Q: The target is a carbonic anhydrase from Candidatus Woykebacteria, possibly a single domain of it, and the binder is a 70-residue minibinder.

Target: MLSAHPCKALVISCIDYRFVTKVRDFILNRGLDGSYDLITVPGASLNLETIMDNIDTSIRLHNPSDIYIFDHEDCGAYGKNDSEKTHFGNLKKAKIMLSEKYSDKFIQTYISYFGEVKELL

Starting binder: NLKYARKRLKSHKRDLKQAVKEFRALDAIDDDDLDDGEKELKRMMKKFIKSLKKIIKAAKKKVKRLEAQQ

Predicted starting complex, target first:
Amino acid sequence: MLSAHPCKALVISCIDYRFVTKVRDFILNRGLDGSYDLITVPGASLNLETIMDNIDTSIRLHNPSDIYIFDHEDCGAYGKNDSEKTHFGNLKKAKIMLSEKYSDKFIQTYISYFGEVKELL
Amino acid sequence: NLKYARKRLKSHKRDLKQAVKEFRALDAIDDDDLDDGEKELKRMMKKFIKSLKKIIKAAKKKVKRLEAQQ
């Protein structure tokens, strides 16, 4: 047995309270209630490198098959760099880095708008 | 299970197709016109395409193994 307490996914998102429910609802609609680890960090993909130890801990302890990363619009952590271009760039870099480090995991990236959550490939 | 392995293979193929499309868009821009972040992303995407090809090769072998076990 590879893990004593397996879960289905690791979710990485921003601390921003305005988007917590939206991300949670998206995850519930995918049937993941009660079966995901959660890491939050200001700016999510912006500060991914600061949480790499936490990600590694989730992988080691719970062996999630999927990793989901949610940036959001109007992000205070981005400051003046808050734009779709910078979010999309950081999300793509995060997907590339995590895919290389955890090649057996499925990595998906998202951006939360006030009106919808959009998947980025 | 075989259903999951087939789904993951399909998703990796979709990712490769999109990564190639995005790389070609960056590659079509003169390097002097890219900012530093775009230059880094272009380099990372080229490496990612190579990694995805390896991931897809391994995923295909896994699917074939599971099909043979049915």
């Amino acid at each position: 047995m590879l893990s004593a307490h397996p879960c289905k996914a690791l979710v990485i998102s921003c601390i921003d309270y305005r988007f917590v429910t939206k991300v949670r609802d998206f995850i519930l609609n995918r049937g993941l209630d009660g079966s995901y680890d959660l890491i939050t960090v200001p700016g999510a993909s912006l500060n991914l490198e600061t949480i790499m130890d936490n990600i590694d801990t989730s992988i080691r302890l719970h062996n999630p098959s999927d990793i989901y990363i949610f940036d959001h619009e109007d992000c205070g952590a981005y400051g003046k760099n808050d734009s779709e271009k910078t979010h999309f760039g950081n999300l793509k870099k995060a997907k590339i880095m995590l895919s290389e480090k955890y090649s057996d995991k499925f990595i998906q990236t998202y951006i939360s708008y006030f009106g919808e959550v959009k998947e980025l490939l | 299970n075989l259903k999951y392995a087939r789904k993951r293979l399909k998703s990796h193929k979709r990712d490769l197709k999109q990564a190639v499309k995005e790389f070609r868009a960056l590659d079509a821009i003169d390097d002097d016109d890219l900012d530093d972040g775009e230059k880094e992303l272009k380099r990372m995407m080229k490496k990612f395409i190579k990694s995805l090809k390896k991931i897809i090769k391994a995923a295909k072998k896994k699917v074939k193994r599971l099909e043979a076990q049915q």

What is the site like?

A: It spans a lysine-rich target helix and nearby strands and loops. The binder's first helix lies against target Phe106 and Leu121, its second covers Ile96, and its acidic side chains pair with Lys85, Lys92, Lys93 and Lys95. All structures here are computed, so every effect on binding is a prediction rather than a measurement.

Q: What happens in the first trial, with the binder substitutions Asp15Leu/Glu40Arg?

A: The modelled interface deteriorates sharply. In the starting binder, Asp15 and Glu40 form salt bridges with target Lys95 and Lys93. Leucine cannot pair with a charge, and arginine could repel lysine, but the variant has no reliable pose to show which matters.

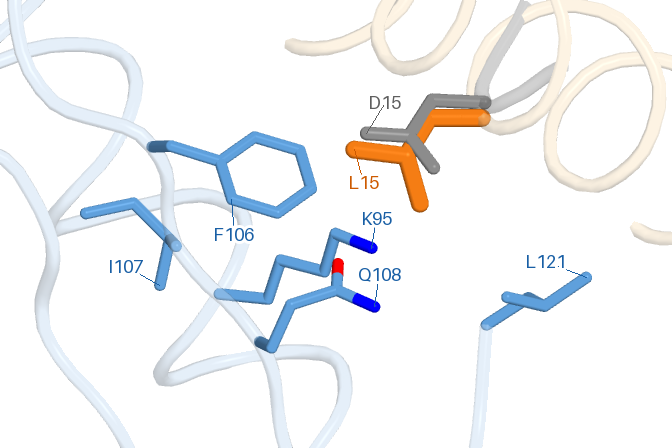
Asp15Leu overlaid on the earlier pose near target Lys95, with the old side chain gray, the new one orange and target residues blue. Here and below, any dashes link polar atoms that lie close in one sampled model; only those that persist from model to model count as bonds in the text.

Q: And Glu22Ile/Met44Trp?

A: This variant is predicted to bind far worse. Glu22 paired with target Lys92, while Met44 rested on Lys93 and Ile96. Lost charge and a bulky ring could both contribute, though the binder's placement is too uncertain to tell.

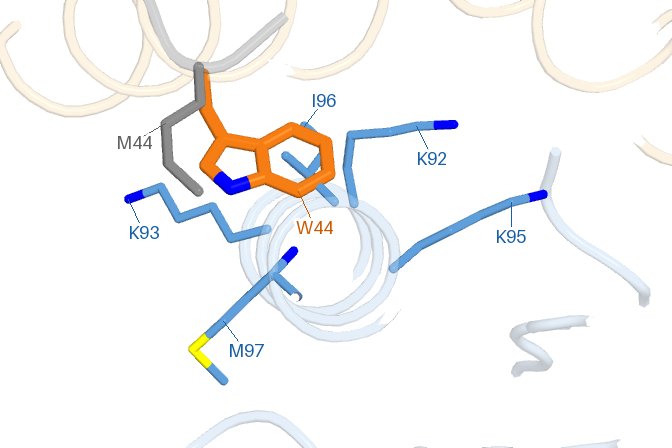
Met44Trp overlaid on the earlier pose, near target Lys93 and Ile96.

Q: How does Asp15Ser/Ile55Ala fare?

A: It is predicted to impair binding. Serine reduces the salt bridge with target Lys95 to a hydrogen bond, and the small alanine loses isoleucine's contact with Ser103. Salt bridges to target Lys85 and Lys93 also disappear, so the cost may be spread widely.

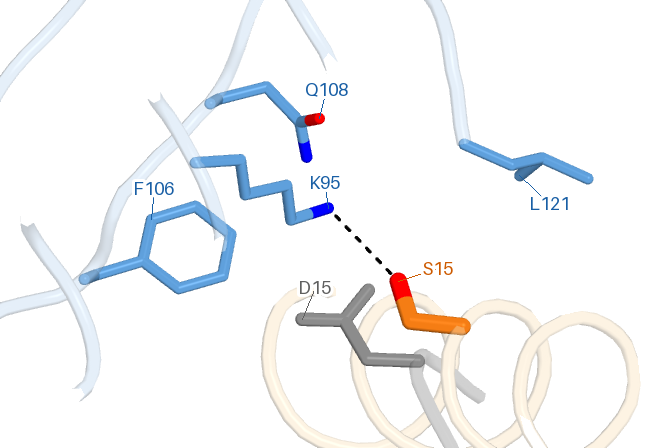
Asp15Ser beside target Lys95 and Phe106.

Q: What about Leu41Gln/Phe48Asp, in the second helix?

A: Predicted binding is about the same, and the start remains the current lead. Residue 41 leaves target Lys92 and Lys93 to hydrogen-bond with Lys85, while residue 48 keeps Ile96 but loses Ser99. The binder shifts, and new contacts from its Lys7 and Arg8 may offset lost salt bridges to target Lys85 and Lys93.

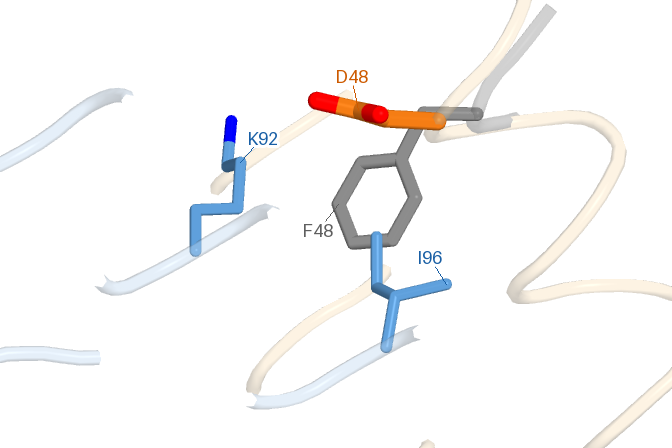
Phe48Asp near target Lys92 and Ile96, with the old binder overlaid on the new pose.

Q: What does Glu22Leu do alone?

A: It is computed to be unfavorable. Leucine still touches target Lys92 but cannot form glutamate's salt bridge, suggesting that this lysine prefers a polar partner.

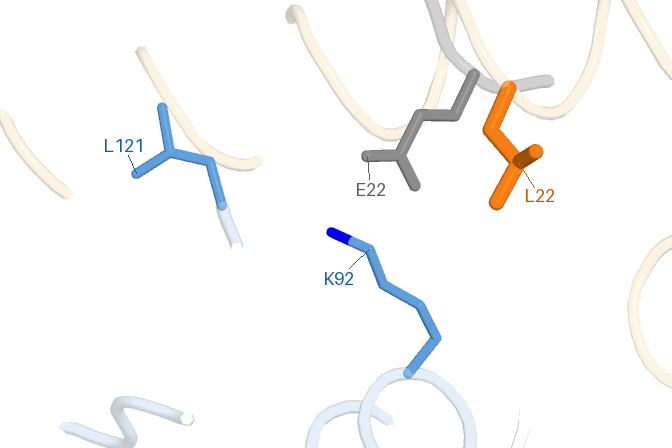
Glu22Leu with target Lys92 and Leu121.

Q: And Ile55Arg?

A: It is predicted to boost binding greatly, and becomes the current lead. Isoleucine simply rested against target Ser103. Arginine keeps that contact, hydrogen-bonds to the Ser99 backbone and forms a salt bridge with Glu100, which binder Phe48 and Ser51 now also engage. Its length and positive charge probably suit this acidic spot on a largely basic helix.

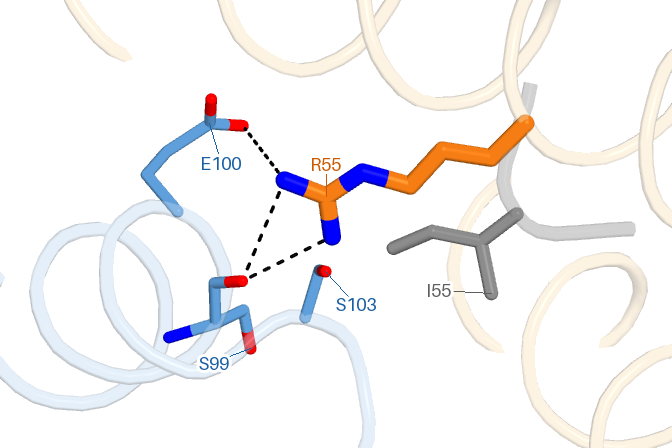
Ile55Arg with target Ser99, Glu100 and Ser103.

Q: What follows from Lys7Arg/Glu22Asp, in the first helix?

A: The modelled interface improves, and both substitutions are carried forward. Arg7 stays on target Phe106 and adds a salt bridge to Asp66, while the shorter Asp22 preserves the pairing with Lys92. The new bridge is a plausible cause, but this trial does not separate the two changes.

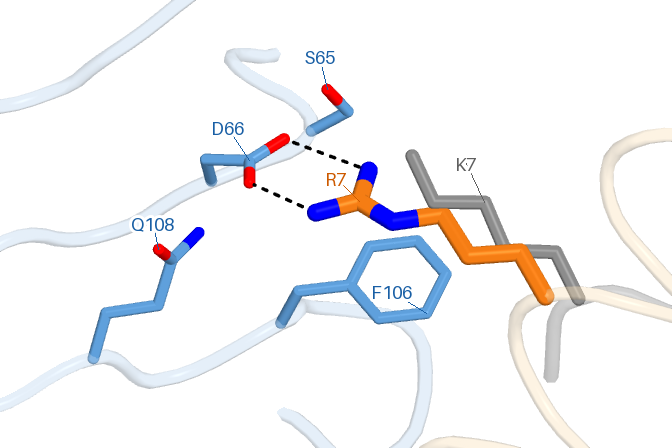
Lys7Arg near target Asp66 and Phe106.

Q: What if the charge is reversed, with Arg7Glu?

A: That is predicted to diminish binding. Glutamate retains the contact with target Phe106 but loses the bridge to Asp66. Placing one acid near another probably adds to the cost.

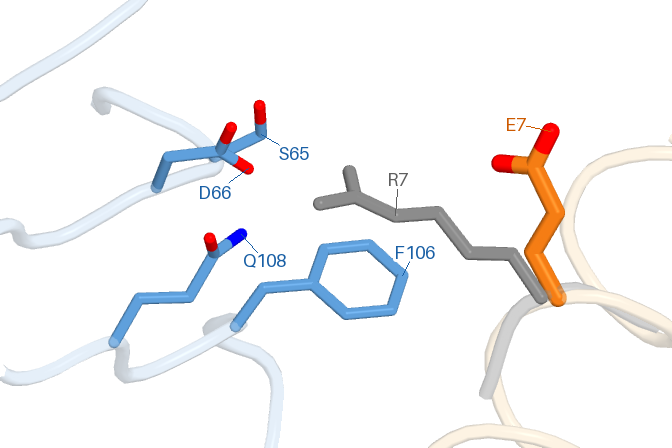
Arg7Glu near target Asp66 and Phe106.

Q: How about Ser11Ala/His12Trp?

A: Predicted binding hardly changes, so neither is kept. Alanine sits on target Phe106 as serine did, suggesting the hydroxyl is dispensable. His12 had no stable contact, and even the large tryptophan only grazes target Ser103.

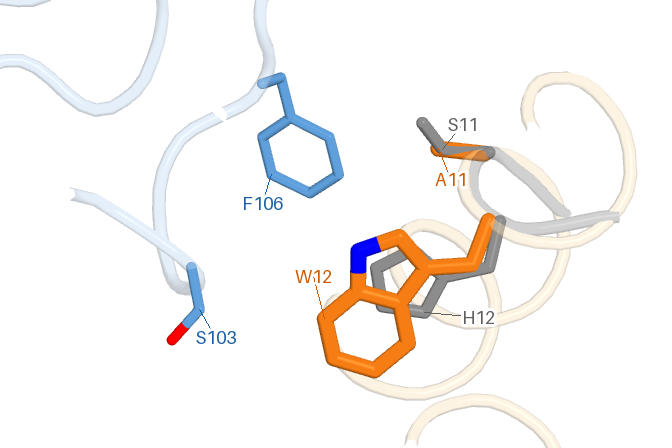
Ser11Ala/His12Trp with target Ser103 and Phe106.

Q: What comes of Arg7His/Phe48Asn?

A: The modelled interface deteriorates. Histidine keeps target Phe106 but not Asp66. Phe48 spanned target Ile96, Ser99 and Glu100, whereas asparagine reaches only Ile96, and binder Met45 and Ser51 lose contacts too. Either helix could account for the decline.

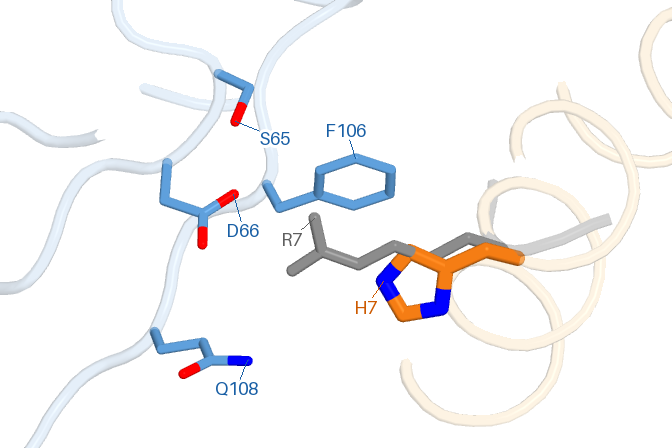
Arg7His beside target Asp66 and Phe106.

Q: And Gln18His/Asp22Asn?

A: The pair is computed to be roughly neutral, and the current lead stands. Histidine takes over glutamine's contact with target Leu121. Asparagine trades the Lys92 salt bridge for hydrogen bonds to that lysine and the Leu121 backbone, so an uncharged polar group seems able to serve where leucine fell short.

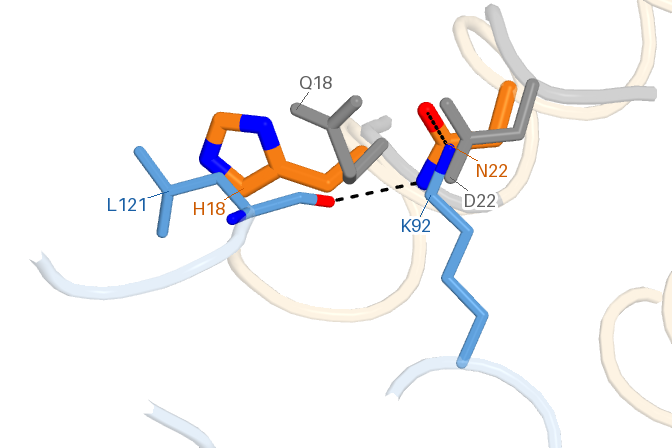
Gln18His/Asp22Asn with target Lys92 and Leu121.

Q: What is the effect of Tyr4Phe/Asp15Asn?

A: The variant is predicted to bind about as well, and is not adopted. Phe4 settles against target Phe106, which tyrosine only brushed, while Asn15 holds Lys95 by a hydrogen bond instead of a salt bridge. Both effects may be small, or they may cancel.

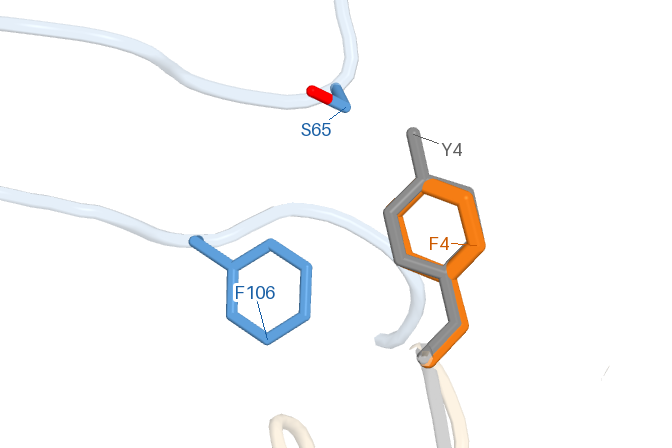
Tyr4Phe near target Ser65 and Phe106.

Q: How does Arg7Lys/Arg8Lys compare?

A: Predicted binding stays level, so both arginines remain. Lys7 touches target Phe106 without bridging to Asp66. Lys8, like arginine, lies on Asp104 and Phe106 and hydrogen-bonds to the neighboring backbone. The contacts do not clearly explain why losing the bridge is tolerated here, though both positive charges survive.

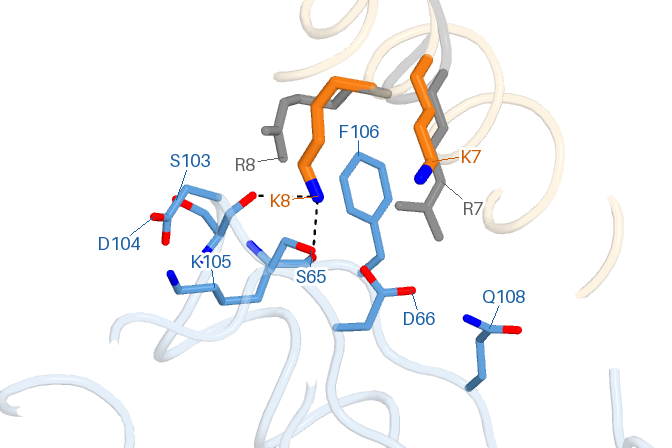
Arg7Lys/Arg8Lys with target Asp66, Asp104 and Phe106.

Q: What about Arg7Tyr/Gly37Asp?

A: Together they are predicted to impair binding. Tyrosine stays on target Phe106 and exchanges the Asp66 bridge for a hydrogen bond to Gln108. Asp37 pairs with target Lys93, which glycine scarcely reached, but binder Asp35, Glu38 and Leu41 lose contacts with Lys85 or Lys92. The gains apparently fail to cover the losses.

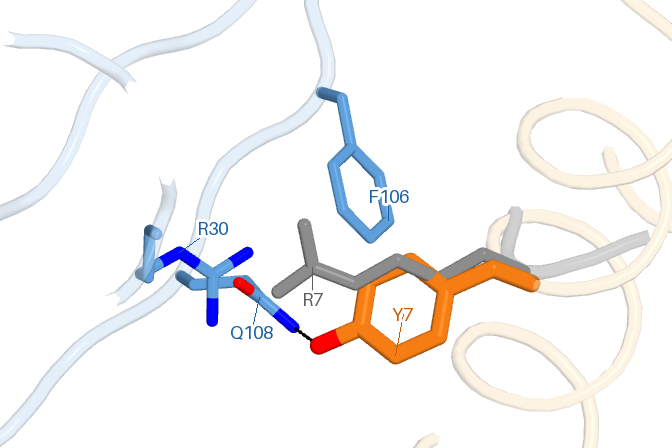
Arg7Tyr near target Phe106 and Gln108, with the old binder overlaid on the new pose.

Q: And Arg7His/Asp15Asn?

A: This combination is computed to be strongly unfavorable. His7 makes no lasting contact, giving up both target Asp66 and Phe106, and Asn15 has only a hydrogen bond to Lys95. Since Asn15 was tolerated in a variant that retained Arg7, the first helix may cope poorly with losing both salt bridges at once.

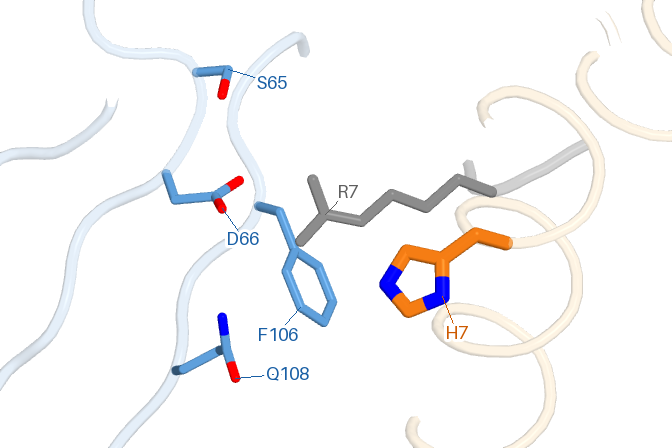
Arg7His with target Ser65, Asp66, Phe106 and Gln108.

Q: What happens with Phe48Val/Arg55Asn?

A: The binder is predicted to bind much worse. The smaller valine loses target Ile96, and asparagine replaces arginine's bonds to Ser99 and Glu100 with a hydrogen bond to the Ser103 backbone. The pose shifts, and binder Arg7 leaves Asp66 and Phe106. This fits an important role for Arg55, although valine may share the blame.

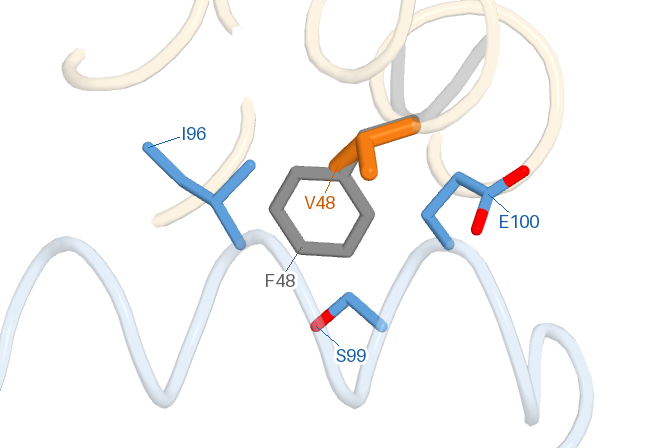
Phe48Val near target Ile96, Ser99 and Glu100, with the old binder overlaid on the new pose.

Q: How does Arg8Leu/Met45Leu fare?

A: It is predicted to improve binding, and becomes the current lead. Leu8 gives up arginine's hydrogen bonds to the target backbone but still lies against Asp104 and Phe106. Leu45 keeps target Ile96 while losing Lys92, and binder Tyr4 gains contact with Ser65. Leucine favors helices and suits nonpolar surfaces, which may help, but the contacts alone do not explain the gain or assign it to either substitution.

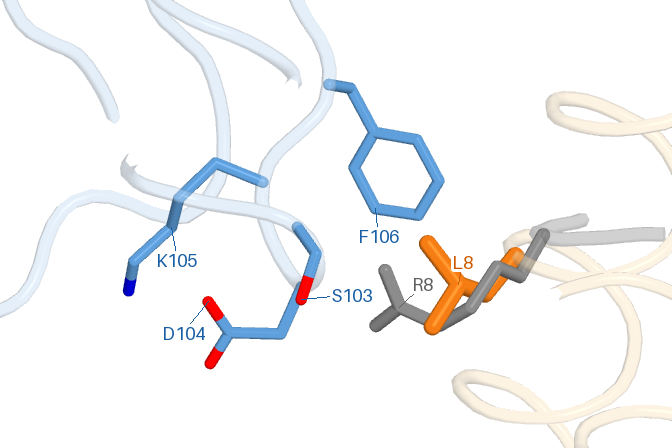
Arg8Leu beside target Asp104 and Phe106.

Q: What does Glu40Arg do by itself?

A: Predicted binding is essentially unchanged, and Glu40 stays. Arginine abandons target Lys93, as does the backbone of binder Gly37, but finds a salt bridge with target Glu49 that may compensate. This hints that Asp15Leu was the greater problem in the first trial, though the surrounding sequence differs.

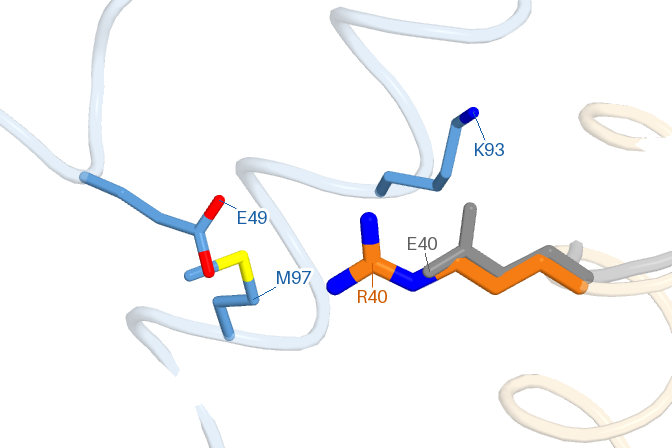
Glu40Arg with target Glu49 and Lys93.

Q: Which design comes out best overall?

A: The one carrying Lys7Arg/Arg8Leu/Glu22Asp/Met45Leu/Ile55Arg. It is predicted to bind far better than the start, with a confidently modelled interface.

Final binder: NLKYARRLLKSHKRDLKQAVKDFRALDAIDDDDLDDGEKELKRMLKKFIKSLKKRIKAAKKKVKRLEAQQ

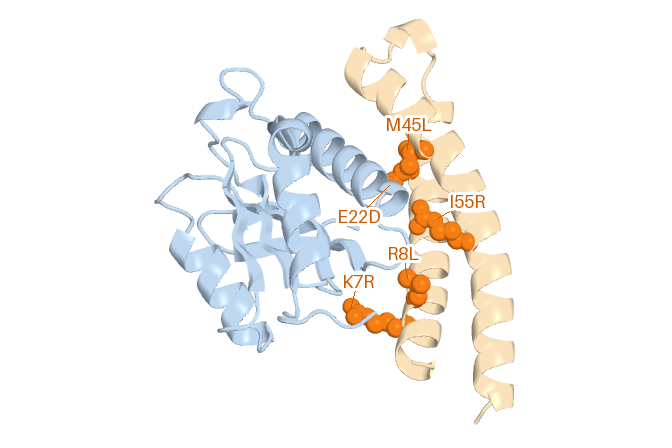
The final complex, with the target pale blue, the binder pale orange and side chains that differ from the start as orange spheres.

Q: So what does this target want from a binder?

A: The predictions favor packing around target Ile96 and Phe106, bordered by complementary charges. The clearest preference is arginine at binder position 55, reaching target Ser99 and Glu100. Position 7 favors a positive side chain near target Asp66, with arginine making the salt bridge. Positions 15 and 22 suit acids facing target Lys95 and Lys92, though asparagine can be tolerated at either.

For packing, the best design sets Tyr4, Leu8 and Ser11 against target Phe106, and the nonpolar Met44, Leu45 and Phe48 against Ile96, although their individual contributions are not isolated. Positions 11, 12, 18 and 40 appear more permissive. The predictions argue against an acid at 7 or leucine at 22 and, less directly because the substitutions came in pairs, against histidine or tyrosine at 7, leucine at 15 and a short side chain at 55.